Nanobody substitutions against a RelE/ParE family toxin

The target was a type II toxin-antitoxin system RelE/ParE family toxin from Flavobacteriaceae: MGFKVLMLREAVVELHVAECYFASKNLSREFLNDFARQLQFLKTTPYSFQVRYRGIRTLNFEQFNYSIHYKVDEEEVVIYRILNQRQNF

The starting nanobody, numbered sequentially along its chain, was: EVQLLESGGGLVQAGDSLRLSCAASGRTSSILIMGWFRQAPGKEREFVAAINRSGGSTYYADSVKGRFTISRDNAKNTVYLQMNSLKPEDTAIYYCAASDVEFSGGDEFSYLYNYWGQGTQVTVSS

The predicted pose of the binder on its target:
């Protein structure tokens, strides 16, 4: 039917920090809308995105240089990190 | 898709108790966290309490700890907020909120909740 999504504490903090940064630029709504679109893919088609290491997959934001780092276990998606794409290397 | 309907608000005296209810309908199986926020006139919306589905874990704002209790009845898809020892400062519109994502920490961040009710007024006179 769909995948249950859990955001771990580190990812929640990282999203909040990014949200605060974009709020200072009047872009918080656009940033959070982008996150919501990516989250919808994780709820429906989480296997569609590239595996990077040890089963960890990444899903890029559409309009912002951020990526969601996550793992899929059975019918559950666990979001570990939400990072600026340049920090991914 | 998910609708939230608050009830139980009203006018009470300081020191009184009041119980709010939030009934969820629609795709309720997708709801993983429910909570309450409140907004006084001219002030920012603030977090009150939240309860997750899977663990029954509860979280409270410091301003209501020890006075308010959040609980849920999964059979009715309903969350309750028992408000005891009410103060004039508790006067606000109380909003039920829900999320279809579980999160570890950050319960106070309203942008993590994607379903919202229309609110119920609580007025506490001195």
């Amino acid at each position: 039917m769909g995948f249950k999504v859990l955001m771990l504490r580190e990812a929640v903090v990282e999203l909040h920090v990014a949200e605060c940064y974009f709020a200072s630029k009047n872009l918080s709504r656009e940033f959070l809308n982008d996150f919501a679109r990516q989250l919808q893919f994780l709820k429906t088609t989480p296997y569609s995105f590239q595996v990077r290491y040890r089963g960890i997959r990444t899903l890029n934001f559409e309009q912002f240089n951020y990526s969601i780092h996550y793992k899929v276990d059975e019918e559950e998606v666990v979001i570990y990190r939400i990072l600026n794409q340049r920090q991914n290397f | 898709e998910v609708q939230l309907l608050e009830s139980g608000g009203g006018l009470v005296q300081a020191g009184d108790s009041l119980r709010l209810s939030c009934a969820a309908s629609g795709r309720t199986s997708s709801i993983l966290i429910m909570g309450w926020f409140r907004q006084a006139p001219g002030k920012e919306r603030e977090f009150v309490a939240a309860i997750n589905r899977s663990g029954g874990s509860t979280y409270y704002a410091d301003s209501v700890k020890g006075r308010f209790t959040i609980s849920r009845d999964n059979a009715k898809n309903t969350v309750y907020l028992q408000m005891n020892s009410l103060k004039p400062e508790d006067t606000a519109i109380y909003y039920c909120a829900a999320s279809d994502v579980e999160f570890s920490g950050g319960d106070e961040f309203s942008y993590l909740y994607n379903y919202w009710g229309q609110g119920t007024q609580v007025t506490v006179s001195s």

Every structure and every change in binding here was predicted, and none was measured.

1. We begin in the binder's CDR3 with F109Y/L112P, which looked like a far worse binder than the starting design in the prediction. F109 had rested against the target's V12 and H16, while L112 only grazed its M7, V12 and L15. The mutant could not be placed reliably on the target. Proline restricts the backbone and may have distorted the loop, but this pair alone could not establish that.

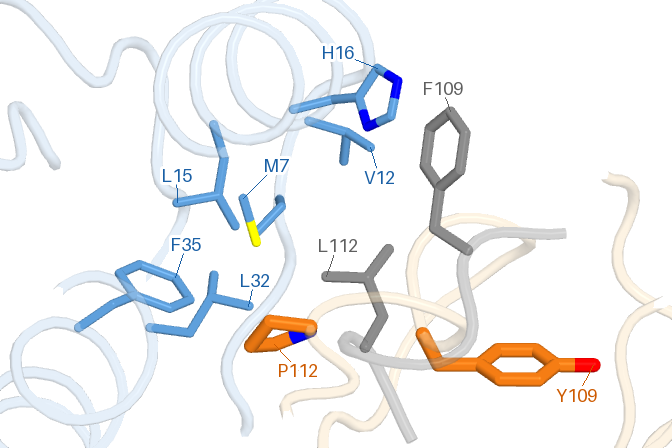
F109Y/L112P is shown near target M7, V12, L15 and H16, with old side chains gray, new ones orange and target residues blue. The close-ups each come from a single predicted structure, whose polar contacts are dashed; the text counts only contacts that most of the models share.

2. There was reason to expect that F103L/S104L, also in CDR3, would make binding much weaker. F103 had brushed the target's L6, M7 and V12, and its replacement settled against M7. S104 had made a backbone hydrogen bond with target M7 and leaned on L8 and R9. L104 kept that bond, leaned on L6 and L8, and added a backbone bond with R9, which the binder's G105 also hydrogen-bonded. These contacts did not explain so large a drop.

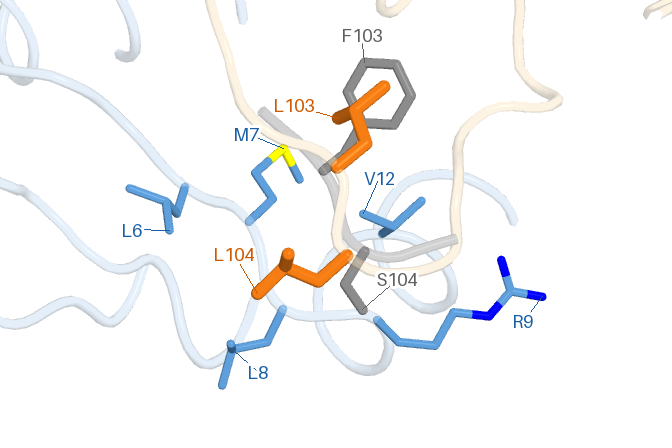
F103L/S104L is shown beside target L6, M7, L8, R9 and V12.

3. For G106E, further along CDR3, the computed verdict was detrimental. The glycine had hardly reached the target's V12. The glutamate formed a salt bridge with target R9, but the binder's S104 lost its packing against that arginine. Perhaps an exposed charge pair was worth less than the loop shape that glycine allowed.

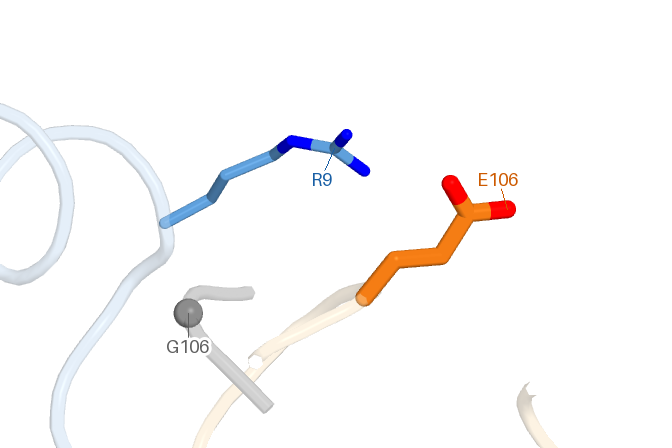
G106E is shown with target R9, the old binder laid onto the new pose.

4. The E102A/F103L mutant looked, as modelled, like a worse binder than the working design. Like the glutamate before it, A102 lay against the target's L6 and made backbone hydrogen bonds with V5 and M7, pairing with that strand in a way that needs no particular side chain. L103 again met target M7, and S104 came away from target R9. The cost could have come from either substitution.

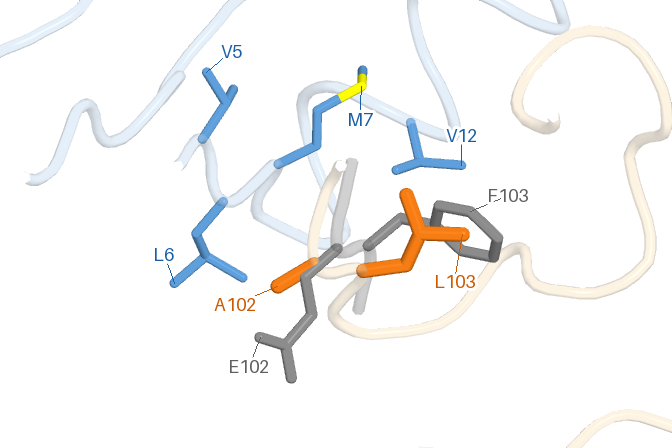
E102A/F103L is shown along target V5, L6, M7 and V12.

5. With D100N, in CDR3, there was reason to expect much weaker binding. The aspartate had formed a salt bridge with the target's K43. Asparagine still hydrogen-bonded to that lysine through both side chain and backbone. Elsewhere, the binder's Y111 gained a bond to the backbone of target H16, and S104 lost its packing on target R9. Since asparagine has nearly the shape of aspartate, the likely lesson was that the negative charge mattered.

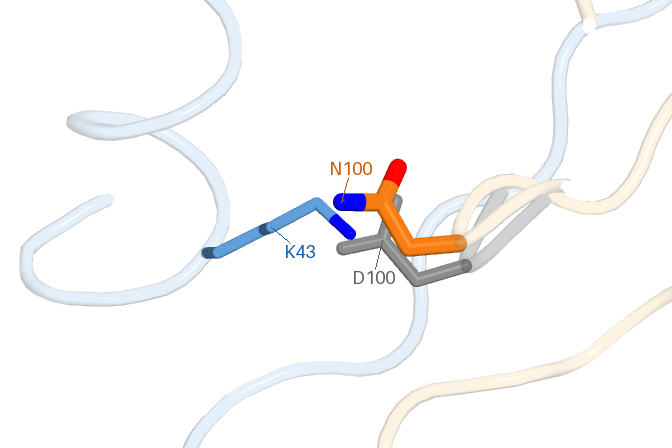
D100N is shown next to target K43.

6. The prediction judged V101S/S104I strongly detrimental. V101, in CDR3, had nestled among the target's V5, M7 and L39, and S104 had paired with its M7 backbone. No dependable model of the complex emerged. A small polar serine would plausibly suit that hydrophobic patch poorly, although the branched isoleucine at 104 may have contributed.

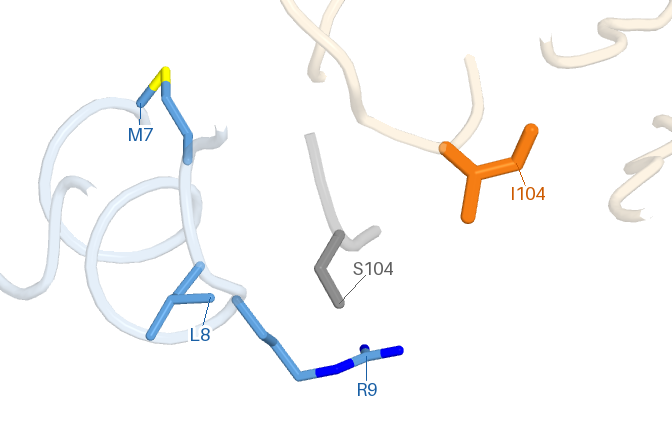
S104I is shown near target M7, L8 and R9, the mutant laid onto the earlier design's pose.

7. D100G/F103L looked like a far worse binder than the working design, and its predicted position on the target was too uncertain to read contacts from. Glycine could not replace the salt bridge to target K43, which fitted what we saw with D100N. But the phenylalanine beside target L6, M7 and V12 had gone too, so the effects could not be separated.

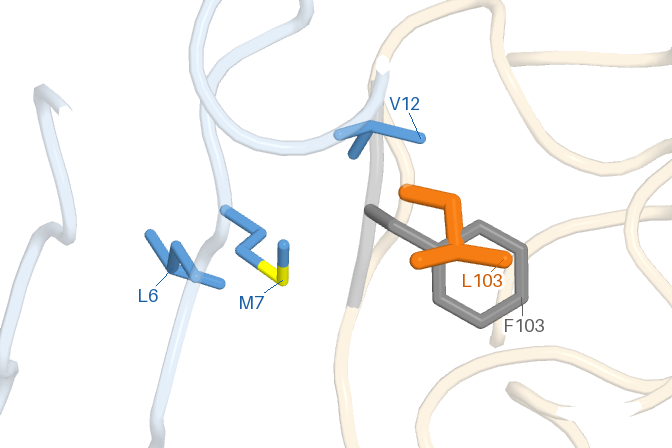
F103L is shown near target L6, M7 and V12.

8. There was reason to expect that Y111F, late in CDR3, would weaken binding. The tyrosine had lain against the target's helical residues L15, H16, E19 and L32 and hydrogen-bonded to H16. Phenylalanine lost both that bond and the contact with E19. In the rest of the binder, F103 drew closer to target M7 and S104 left target R9. With only a hydroxyl removed, the result suggested that this site wanted a polar tip on its ring.

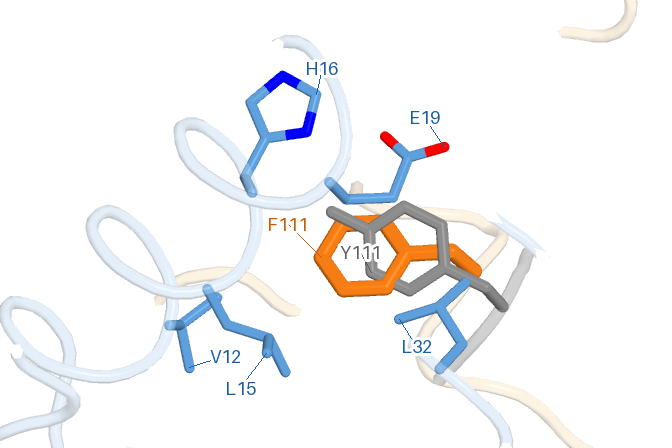
Y111F is shown among target V12, L15, H16, E19 and L32.

9. F103N/S104G came out as strongly detrimental in the calculation. N103 only skimmed the target's M7 and V12. G104 preserved the backbone bond with target M7 but gave up the packing on L8 and R9, while the binder's G105 gained a backbone hydrogen bond to R9. Smaller side chains probably left this stretch less well packed and more mobile.

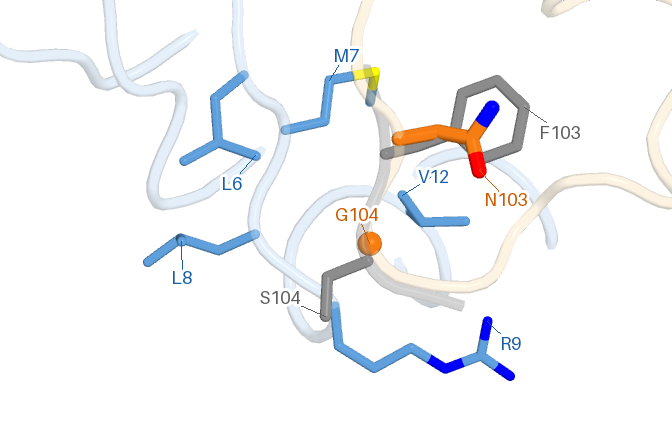
F103N/S104G is shown beside target L6, M7, L8, R9 and V12.

10. The G106W mutant looked like a worse binder than the working design in the model. For all its size, tryptophan merely traded glycine's glancing contact with target V12 for one with R9. The binder's Y111 gained a bond to the backbone of target H16, and S104 again lost its packing on R9. Taken with G106E, this suggested that the loop preferred no side chain here.

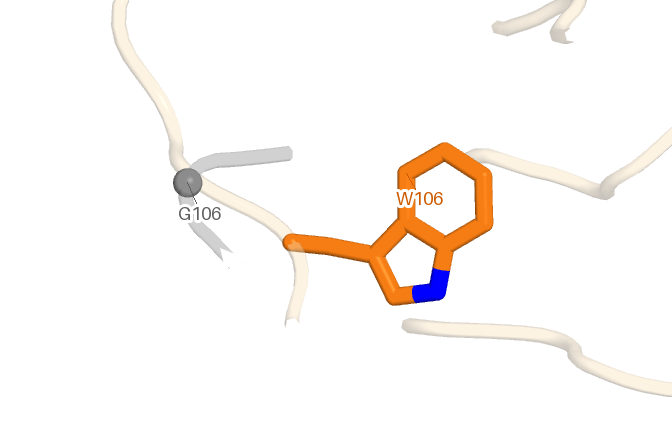
G106W is shown with the old binder laid onto the new pose and no target residue close enough to draw.

11. For S104E/Y111Q, there was reason to expect weaker binding. E104 kept the backbone bond with target M7 and the packing on L8, and it hydrogen-bonded to the backbone of R9 instead of packing against that residue. Q111 retained a hydrogen bond to target H16, but of the tyrosine's packing partners only target L32 remained. Losing the broad ring was a plausible cost, though it was not tested alone.

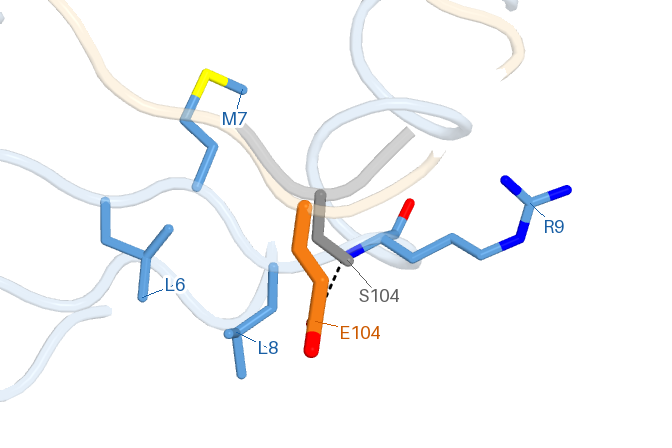
S104E is shown beside target L6, M7, L8 and R9.

12. The computed verdict on V101I/F109Y was beneficial, and both substitutions entered the working design. The partners stayed the same: target V5, M7 and L39 for I101, and target V12 and H16 for Y109. Isoleucine's extra carbon may have filled the hydrophobic patch better, while tyrosine preserved the ring, but neither could claim the gain alone. Since Y109 was accommodated here, suspicion for the first mutant fell more heavily on L112P.

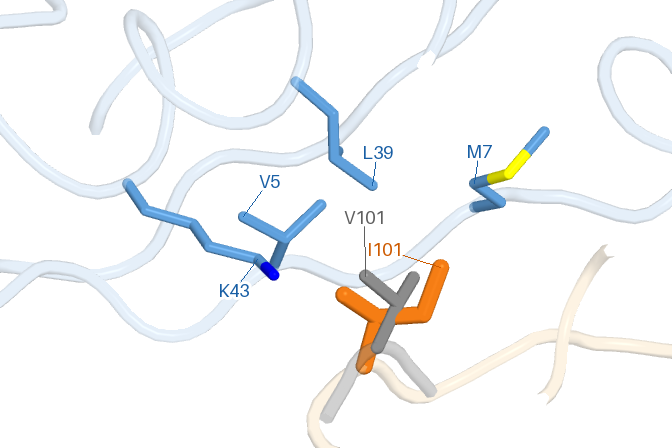
V101I is shown among target V5, M7, L39 and K43.

13. Y109R, made on that new background, looked like a worse binder than the working design by prediction. Arginine packed against the target's H16 and hydrogen-bonded to it, but lost the contact that tyrosine had with V12. An aromatic ring apparently covered these two helix residues better than a flexible, charged chain did.

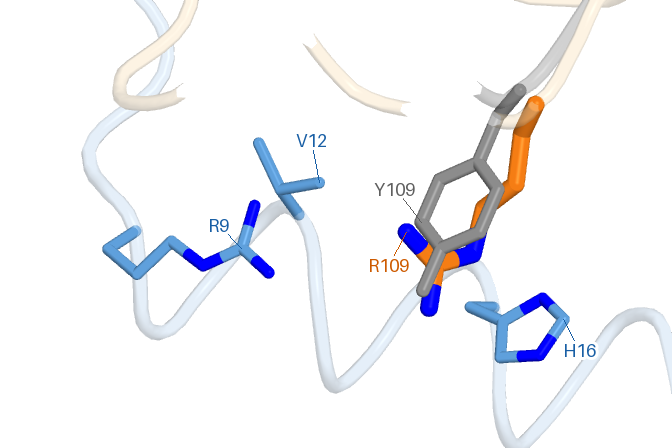
Y109R is shown near target R9, V12 and H16.

14. There was reason to expect that S104R would make binding stronger, and it was carried forward. Arginine kept serine's backbone bond with target M7 and its packing on L8 and R9, and reached L6 as well. No salt bridge appeared, so the gain probably came from laying its long chain along the target. Of the replacements seen bound at this position, it alone kept the packing on R9, although the others had all come with a second substitution.

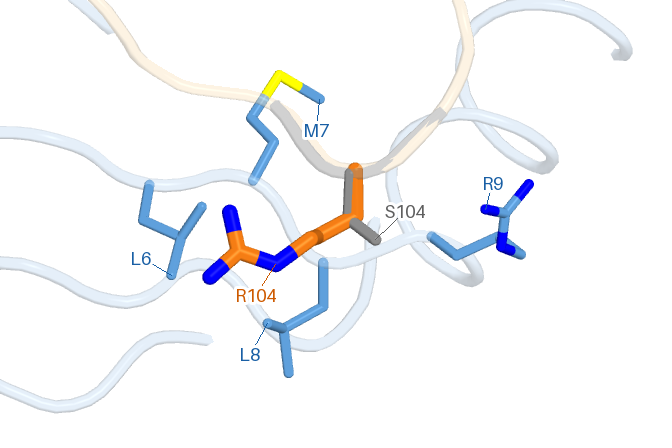
S104R is shown along target L6, M7, L8 and R9.

15. R53L/D107F, with one substitution in CDR2 and one in CDR3, was judged beneficial in the prediction, and both joined the working design. Neither position had a persistent contact with the target before or after. Two charged side chains became hydrophobic, which might have altered how the loops sat, but the interface offered no explanation.

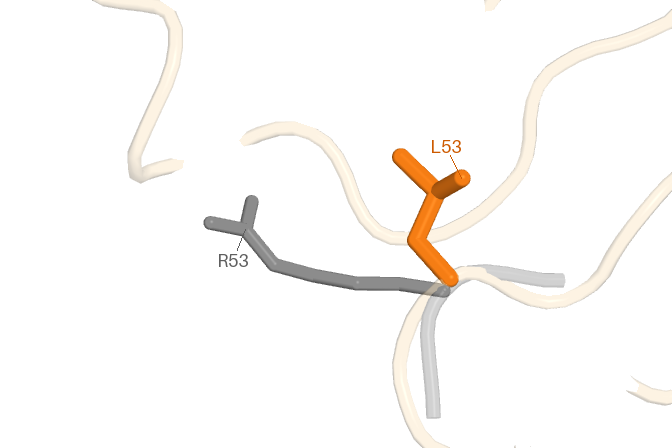
R53L is shown with no target residue close enough to draw.

16. The F103P mutant looked like a far worse binder than the working design, as computed. Phenylalanine had made only light contact with the target's L6, M7 and V12, and proline still brushed the latter two. That small difference hardly accounted for the result. Position 103 sits between two residues that pair with the target's backbone, so proline may have strained that segment, or the ring may have been supporting the loop.

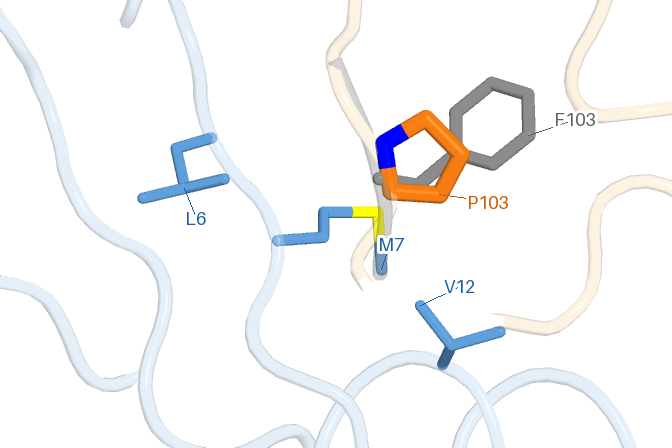
F103P is shown near target L6, M7 and V12.

17. With L32I/Y111L, there was reason to expect much weaker binding. The binder's L32, in CDR1, had rested on the target's K4, and isoleucine let that contact go. L111 packed against target L15, H16 and E19, but lost the hydrogen bond to H16 and the contact with the target's own L32. The binder's L112 gained packing on target V12. The drop agreed with the earlier replacements of Y111, though L32I may have shared in it.

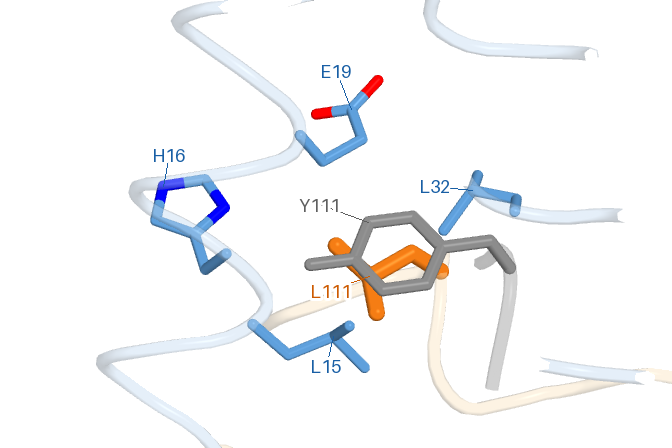
Y111L is shown among target L15, H16, E19 and L32.

The best design overall thus carried R53L, V101I, S104R, D107F and F109Y. It was predicted to bind far better than the starting nanobody, with a confidently modelled interface in which the binder's E102 also formed a salt bridge with target K4.

Its sequence was: EVQLLESGGGLVQAGDSLRLSCAASGRTSSILIMGWFRQAPGKEREFVAAINLSGGSTYYADSVKGRFTISRDNAKNTVYLQMNSLKPEDTAIYYCAASDIEFRGGFEYSYLYNYWGQGTQVTVSS

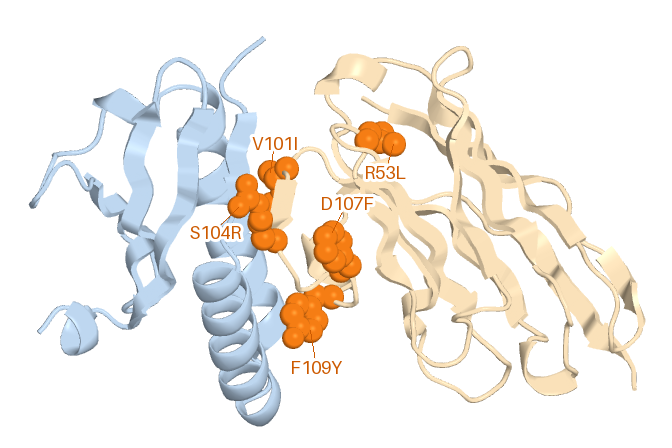
The final complex is shown with the target pale blue, the binder pale orange and the side chains that differ from the start as orange spheres.

So what did this target want? The predictions favored a CDR3 that paired with the target's V5 and M7 backbone through binder positions 102 and 104. Around that pairing, they favored an aspartate at 100 facing target K43, a branched hydrophobic residue at 101 against target V5, M7 and L39, and an arginine at 104 along target L6, L8 and R9. On the helical surface, they favored an aromatic ring at 109 over target V12 and H16, and a tyrosine at 111 that could both pack and hydrogen-bond to H16. The binder's L32 and E102 completed the interface at target K4.

The predictions argued against removing the charge at 100, adding a side chain at 106, or putting proline at 103 and probably 112. They also favored keeping F103, since every mutant that replaced it fared worse despite its light contacts. A new hydrogen bond or salt bridge was not enough to improve predicted binding, particularly where existing packing was lost.